The target is an antibiotic biosynthesis monooxygenase from Bacteroidota, possibly a single domain of the full protein.

Target sequence: MILRLVKMHFRAEETADFLIYFETIKAQIEKMPGIISLKLYQDEKDPNVLFTHSTWLNQSSLDNYRQSETFGKIWPNTKELFASEPMAWSLKLK

The binder is a 65-residue minibinder that starts as: FTPEEIEQFEKEYAIAFEKTRKLLKDLEAGKLGEVPKSELDAYLKLMKEIRAKRRRIEAYLESLQ

Backbone model:
């Protein structure tokens, strides 16, 4: 099982756009083969910092998503809203 | 860009911002799923166009410095 965390820092005027956008795409990601869960978190101190928390059966399922047409549309639309470069981790349960 | 074009853009931006506020209220109330997908898609397309035009106007204004 793989946990994927993505930390995103949005320009203040663009955070609302992402919150609304995520609701339009959440179901599409949740239908991807091998996904277990998908959640969005907002930092308690900085409302423009958000984290996606997704869990996947294995690394292959995550890799297939990241190479999919779905990801290919979602990620560019998300990137244009960033104030700074994102950070991401793929973690194994120990 | 002319002053008239910039003023017109500011009016367009204010209208778009009000739609953003409305959609955020629906999101916070758990009602965004009740908004038709086509309306959300149209909103997101509009905001992409608004952001692109704002960046062009900002770059123009900076070039006058």
């Amino acid at each position: 099982m793989i946990l994927r965390l993505v930390k995103m820092h949005f320009r203040a005027e663009e955070t609302a756009d992402f919150l609304i956008y995520f609701e339009t795409i959440k179901a599409q990601i949740e239908k991807m083969p091998g996904i277990i869960s998908l959640k969005l978190y907002q930092d308690e101190k900085d409302p423009n910092v958000l984290f996606t928390h997704s869990t996947w059966l294995n690394q292959s399922s995550l890799d297939n998503y990241r190479q999919s047409e779905t990801f290919g549309k979602i990620w560019p639309n998300t990137k244009e809203l960033f104030a700074s470069e994102p950070m991401a981790w793929s973690l194994k349960l120990k | 860009f002319t002053p008239e074009e910039i003023e017109q853009f500011e009016k367009e931006y204010a209208i778009a911002f009000e739609k953003t506020r409305k959609l955020l209220k629906d999101l916070e109330a758990g009602k965004l799923g009740e908004v038709p997908k086509s309306e959300l898609d149209a909103y997101l397309k509009l905001m992409k166009e608004i952001r692109a035009k704002r960046r062009r106007i900002e770059a123009y204004l900076e070039s006058l410095q």

The site is mostly helical, covering the target's Glu13, Glu14, Ala16, Asp17, Leu19, Ile20, Tyr21, Glu23, Thr24, Asn77, Glu80 and Leu81, plus Arg11 in a loop. Each round changes the baseline, the best binder so far. All structures and outcomes here are computed predictions, untested by experiment.

## Round 1: Arg51 and Arg55

The binder's Arg51 changes to Tyr and Arg55 to Asp. Arg51 forms salt bridges with the target's Glu14, Asp17 and Glu80 and rests against Glu14 and Leu81. Arg55 pairs with Glu14, hydrogen-bonds to the Glu80 backbone and lies near the like-charged Arg11.

Following these changes, the binder is predicted to bind more weakly. It has no reliable placement on the target. Stripping positive charge and adding a carboxylate probably suits this acidic patch poorly.

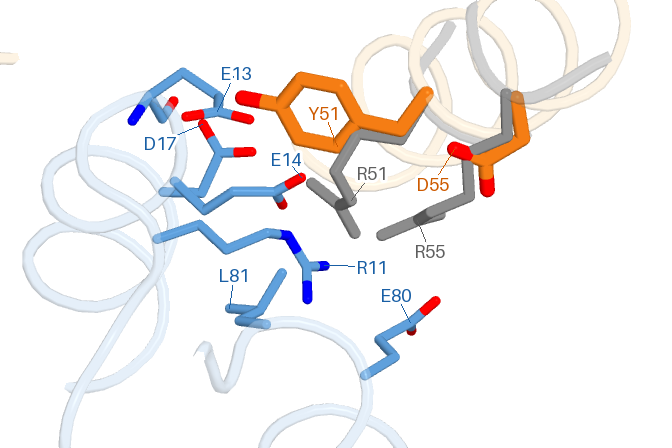
Arg51 to Tyr and Arg55 to Asp, laid onto the earlier pose, with old side chains gray, new ones orange and target residues, including Glu14, Asp17 and Glu80, blue. Each close-up shows one of several predicted models, with close polar atoms joined by dashes; the discussion ignores those that don't recur across predictions.

## Round 2: Lys37 and Tyr43

The binder's Lys37 changes to Leu and Tyr43 to Arg. Lys37 has no consistent target contact, while Tyr43 hydrogen-bonds to the target's Asp17 and lies against Ile20.

The pair is predicted to hinder binding, and the docking becomes uncertain. Arginine may be a poor substitute for a ring that serves both polar and nonpolar neighbours, though either change could be responsible.

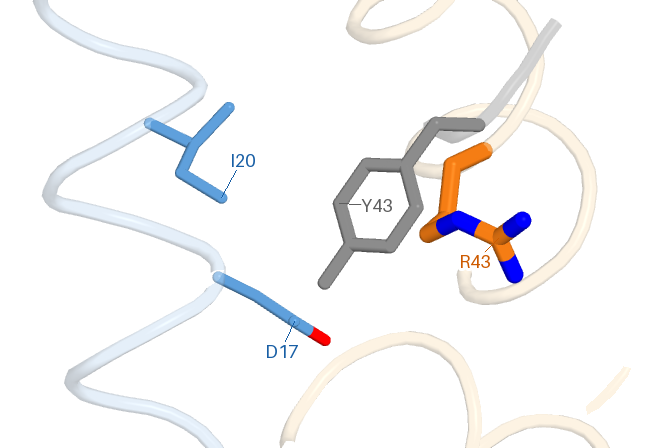
Tyr43 to Arg, with the target's Asp17 and Ile20.

## Round 3: Tyr43 and Arg51

The binder's Tyr43, which meets the target's Asp17 and Ile20, changes to Glu. Arg51, the partner of the target's Glu14, Asp17 and Glu80, changes to Ser.

Compared with the baseline, this binder shows a loss of predicted affinity. No dependable pose emerges. Glutamate would likely repel the target's Asp17, and serine cannot replace arginine's salt bridges.

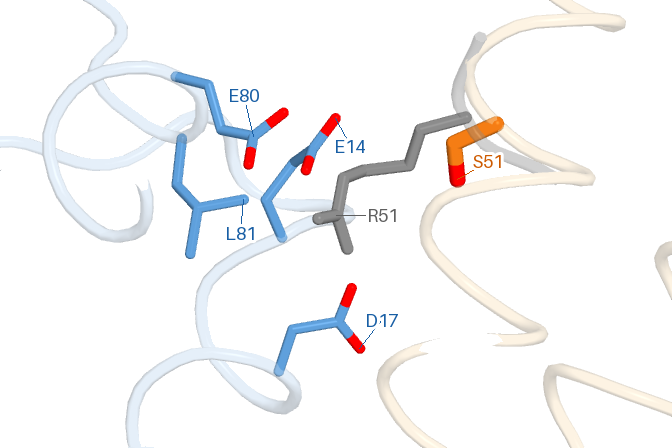
Arg51 to Ser, laid onto the earlier pose, with the target's Glu14, Asp17, Glu80 and Leu81.

## Round 4: Met47

The binder's Met47, which lies against the target's Asp17, changes to Asn.

The modelled complex shows essentially unchanged binding, and the baseline stays. Asn47 keeps the contact and adds a hydrogen bond to Asp17, while the binder's Leu44 loses touch with the target's Thr24. A neutral hydrogen bond may gain little over those these groups already make with water.

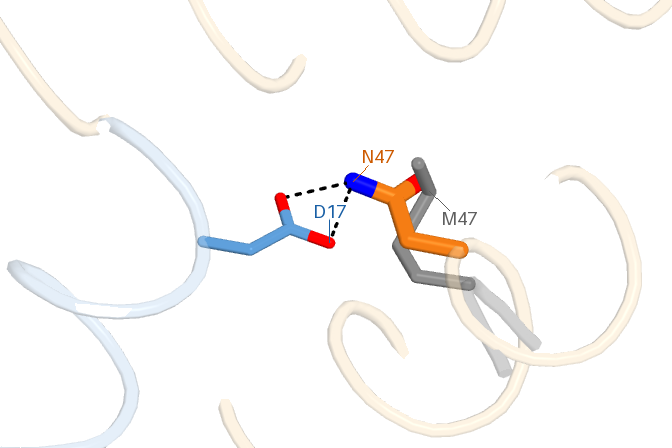
Met47 to Asn, with the target's Asp17.

## Round 5: Met47

The binder's Met47, still resting on the target's Asp17, changes to Lys.

The prediction is a large improvement, and this becomes the baseline. Lys47 preserves the packing and adds a salt bridge to Asp17. Lysine offers methionine's reach with a positive tip, and since neutral asparagine brings no gain, charge is the likely reason.

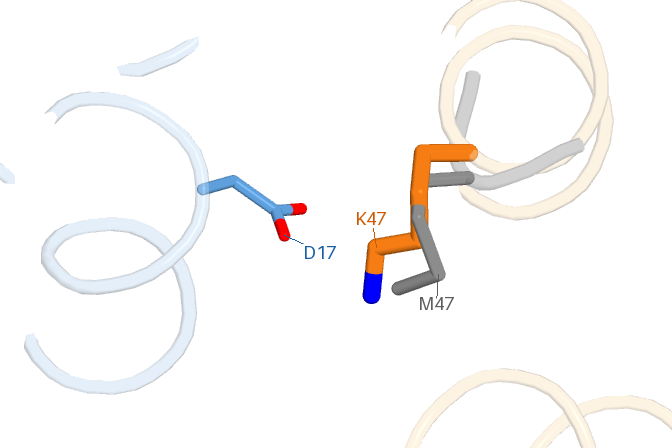
Met47 to Lys, with the target's Asp17.

## Round 6: Leu27 and Leu40

The binder's Leu27 changes to His and Leu40 to Thr. Leu27 sits against the target's Leu19 and Glu23, and Leu40 against Thr24.

Following these changes, the binder is expected to bind much more weakly. Its position on the target is no longer well defined. Both replacements are more polar than leucine and probably erode the hydrophobic face.

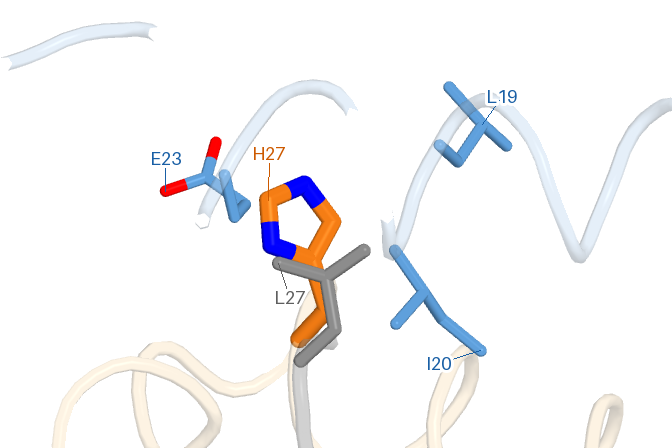
Leu27 to His, with the target's Leu19, Ile20 and Glu23.

## Round 7: Phe17

The binder's Phe17, in its first helix and without a stable target contact, changes to Ala.

This change is predicted to help binding and is carried forward. Ala17 makes no stable contact either, so the interface does not explain the gain. Alanine favors helices, and an effect on the binder's own fold is possible.

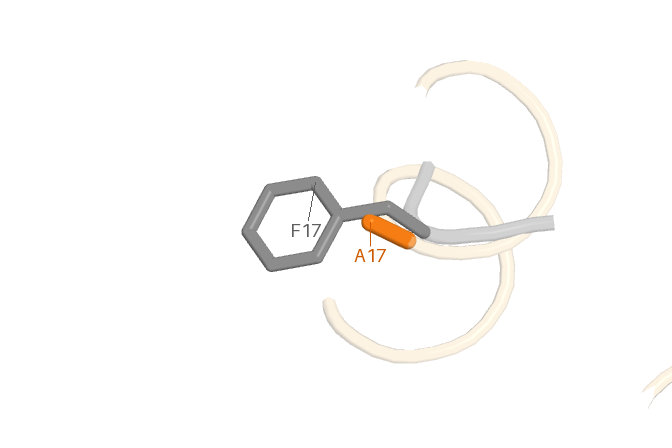
Phe17 to Ala, with no target residue near enough to draw.

## Round 8: Leu23 and Leu32

The binder's Leu23 changes to Tyr and Leu32 to Phe. Leu23 touches the target's Ile20, and Leu32, in the loop between the binder's helices, touches the target's Glu23.

Against the baseline, this binder shows a large loss of computed affinity. It finds no convincing pose. The rings may be too bulky for spaces that leucine fills, but their separate effects are unknown.

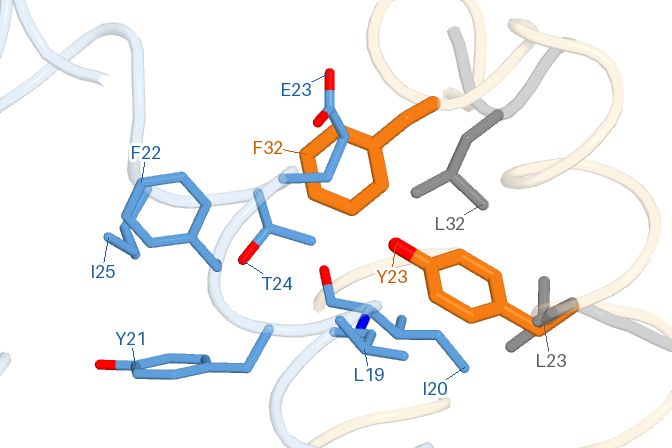
Leu23 to Tyr and Leu32 to Phe, laid onto the earlier pose, with target residues Leu19 through Ile25.

## Round 9: Arg55

The binder's Arg55 changes to His. In this baseline it hydrogen-bonds to the backbone of the target's Glu80 and sits near Arg11.

Predicted binding is about the same, so the change is not kept. His55 has no lasting target contact. Losing the hydrogen bond may be offset by relief of the repulsion from Arg11.

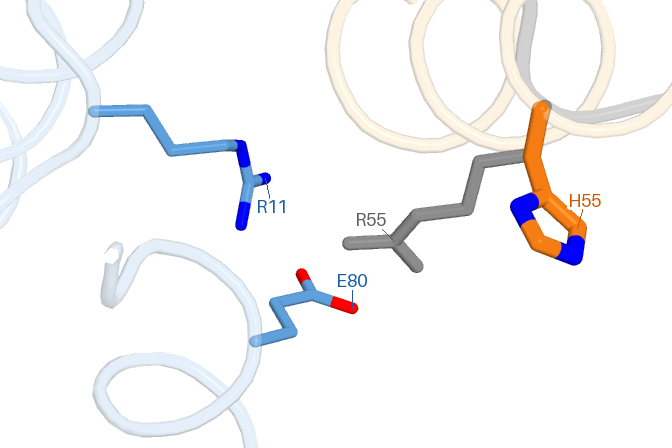
Arg55 to His, with the target's Arg11 and Glu80.

## Round 10: Leu40 and Lys48

The binder's Leu40 changes to Ala and Lys48 to Gln. Leu40 covers the target's Thr24, while Lys48 hydrogen-bonds to Asn77 and forms a salt bridge with Glu80.

The modelled result is a large impairment, with no trustworthy docking. Alanine probably falls short of the target's Thr24, and glutamine lacks the charge to pair with Glu80. Either loss could dominate.

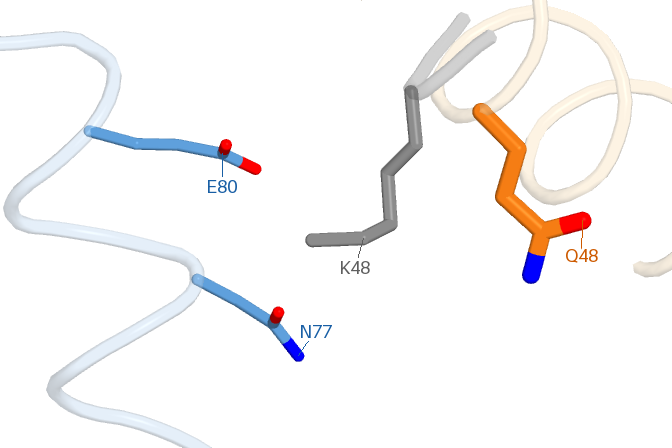
Lys48 to Gln, laid onto the earlier pose, with the target's Asn77 and Glu80.

## Round 11: Leu44

The binder's Leu44, which contacts the target's Tyr21 and Thr24, changes to Met.

This binder is predicted to bind about as strongly as before, and the baseline stands. Met44 keeps Tyr21 and reaches Ile20 but gives up Thr24, apparently an even trade.

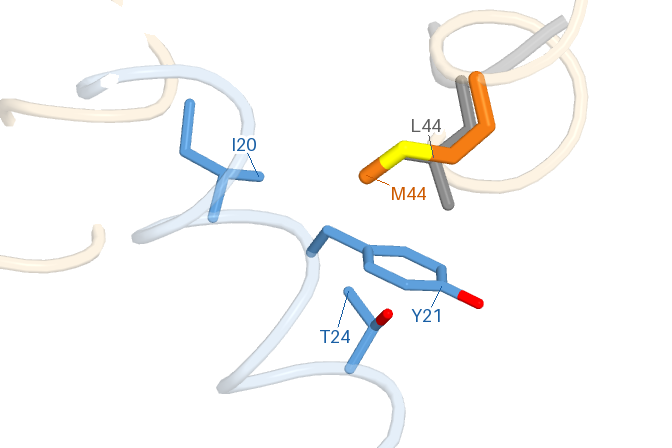
Leu44 to Met, with the target's Ile20, Tyr21 and Thr24.

## Round 12: Leu24 and Arg55

The binder's Leu24 changes to Ile and Arg55 to His. Leu24 here touches only the target's Leu19, while Arg55 bonds to the Glu80 backbone near Arg11.

Together the changes are predicted to hinder binding. Ile24 meets the target's Ala16, Leu19 and Ile20, and His55 holds no contact. The binder's Arg54 gains a salt bridge to the target's Glu14 but comes close to Arg11. Since His55 alone is neutral, Ile24 is the likelier cause. Its wider contacts do not explain the loss, though branching near the backbone may fit this helix poorly.

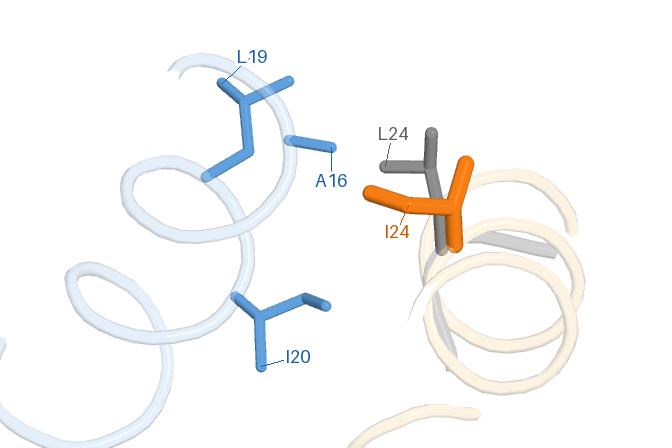
Leu24 to Ile, with the target's Ala16, Leu19 and Ile20.

## Round 13: Leu24 and Leu44

The binder's Leu24, resting on the target's Leu19, changes to Met. Leu44, resting on the target's Tyr21 and Thr24, changes to Phe.

Relative to the baseline, this binder gains predicted affinity, and both changes are kept. Met24 spans the target's Ala16, Leu19 and Ile20, while Phe44 adds Ile20 to Tyr21 and Thr24. A flexible chain and a flat ring plausibly enclose Ile20 more snugly, but neither can be credited alone.

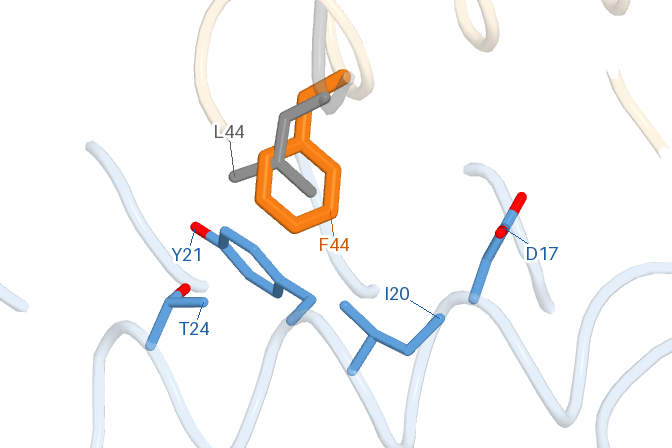
Leu44 to Phe, with the target's Asp17, Ile20, Tyr21 and Thr24.

## Round 14: Leu32

The binder's Leu32, now touching the target's Ile20 and Glu23, changes to Tyr.

The complex shows severely impaired binding in the prediction. Tyr32 keeps those contacts, reaches the target's Thr24 and hydrogen-bonds to the Ile20 backbone, but the binder's Leu40 loses its hold on Thr24. The ring may crowd out its neighbour, consistent with the outcome for the variant carrying Phe32.

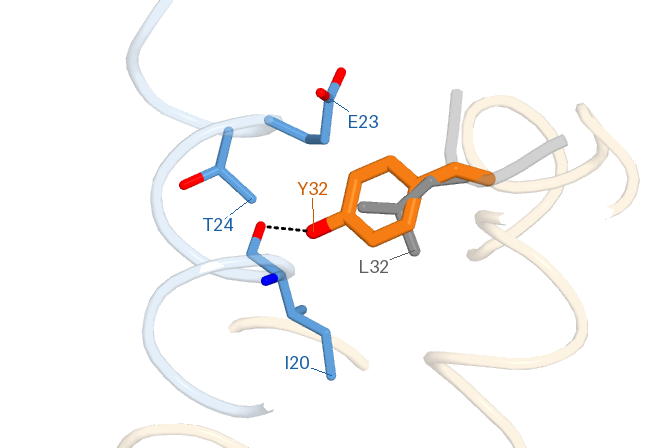
Leu32 to Tyr, with the target's Ile20, Glu23 and Thr24.

## Round 15: Tyr13

The binder's Tyr13, which only grazes the target's Glu13, changes to Gln.

The prediction is a probable wash, and the baseline stays. Gln13 makes no persistent contact, and the binder's Arg54 switches its salt bridge from the target's Glu13 to Glu14. The position appears peripheral.

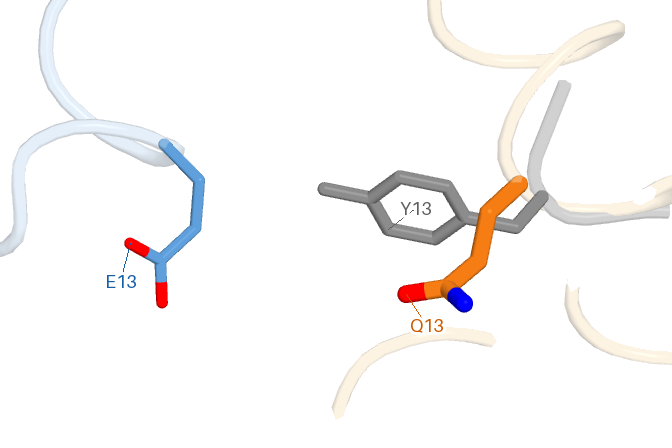
Tyr13 to Gln, with the target's Glu13.

## Round 16: Met24

The binder's Met24, lying across the target's Ala16, Leu19 and Ile20, changes to Trp.

The resulting binder is expected to bind more weakly. Trp24 touches the same residues, and the binder's Leu32 picks up the target's Thr24, so lost contacts are not the explanation. Like isoleucine, the rigid indole may adapt less well to this surface than methionine.

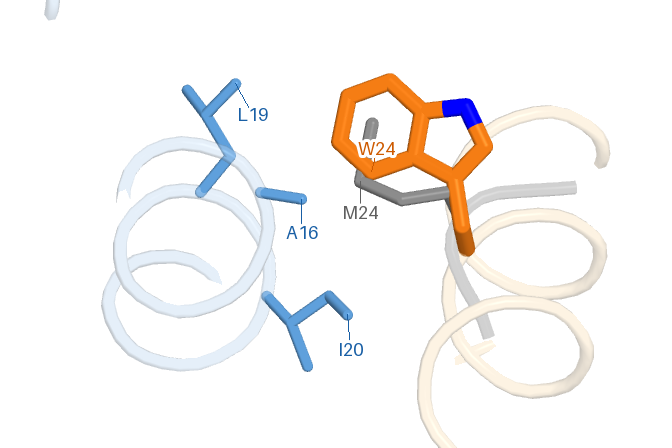
Met24 to Trp, with the target's Ala16, Leu19 and Ile20.

## Round 17: Asp26

The binder's Asp26, which has no regular contact with the target, changes to Ala.

The change is computed to be binding-neutral and is not kept. Ala26 also stays clear of the target, suggesting that this charge matters little to the interface.

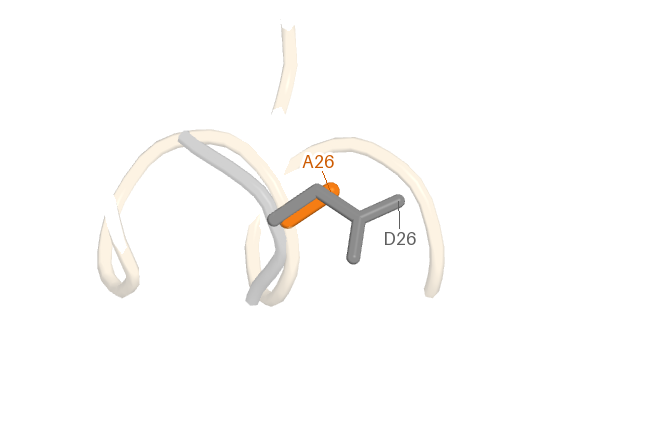
Asp26 to Ala, with no target residue close enough to show.

## Round 18: Phe44

The binder's Phe44, packed against the target's Ile20, Tyr21 and Thr24, changes to Tyr.

Compared with the baseline, this binder loses predicted affinity. Tyr44 hydrogen-bonds to the Tyr21 backbone and still packs on that residue, but leaves Ile20 and Thr24. Accommodating the hydroxyl probably pulls the ring from its nonpolar seat.

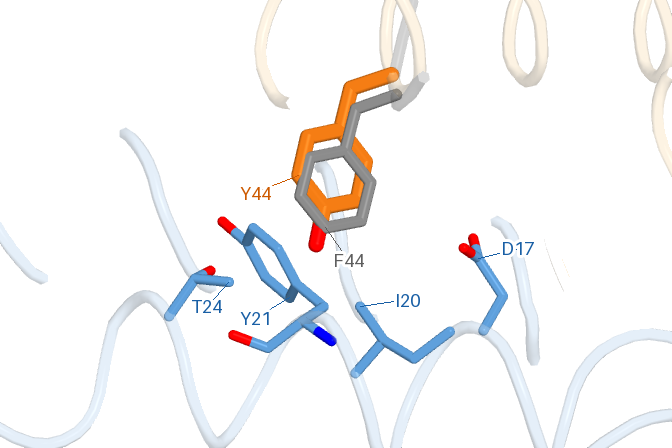
Phe44 to Tyr, with the target's Asp17, Ile20, Tyr21 and Thr24.

## The final design and its interface

The best design comes from round 13 and carries Phe17 to Ala, Leu24 to Met, Leu44 to Phe and Met47 to Lys. It has a confidently modelled interface and is predicted to bind far better than the start.

Final sequence: FTPEEIEQFEKEYAIAAEKTRKLMKDLEAGKLGEVPKSELDAYFKLKKEIRAKRRRIEAYLESLQ

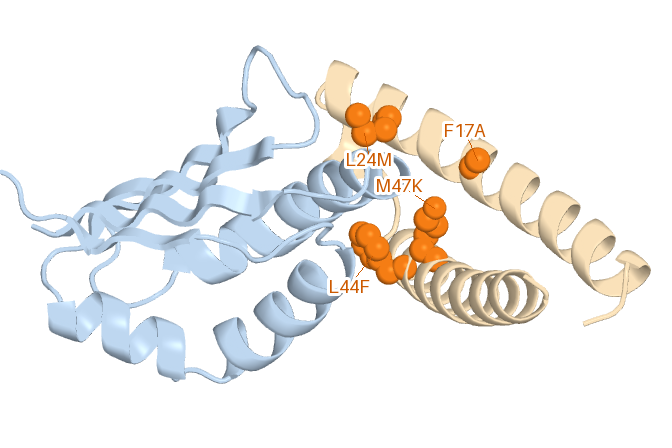
The whole final complex, with the target pale blue, the binder pale orange and side chains that differ from the start as orange spheres.

The predictions favor a binder with a hydrophobic face beside a positive one. The binder's Leu23, Met24, Leu27, Leu32, Leu40 and Phe44 cover the target helix around Ala16, Leu19, Ile20, Tyr21, Glu23 and Thr24. Flexible methionine at 24, together with phenylalanine at 44, is the best combination tried, with leucine at the other positions. The binder's Tyr43 stays, hydrogen-bonded to the target's Asp17.

The target's acidic residues appear to want long, positive side chains: Lys47 for Asp17, Lys48 for Glu80, Arg51 for Glu14, Asp17 and Glu80, and Arg54 for Glu13. Lys47 has the clearest individual support. Binder positions 13, 26 and 55 tolerate the single changes tried, and alanine is favored over phenylalanine at its position 17.

The predictions argue against tyrosine at binder positions 32 and 44, and against tryptophan or, less certainly, isoleucine at 24. Paired changes also caution against shrinking the contact leucines, making them polar, or removing the charges at 48 and 51. An added contact or hydrogen bond is not enough in itself, particularly when it displaces existing packing.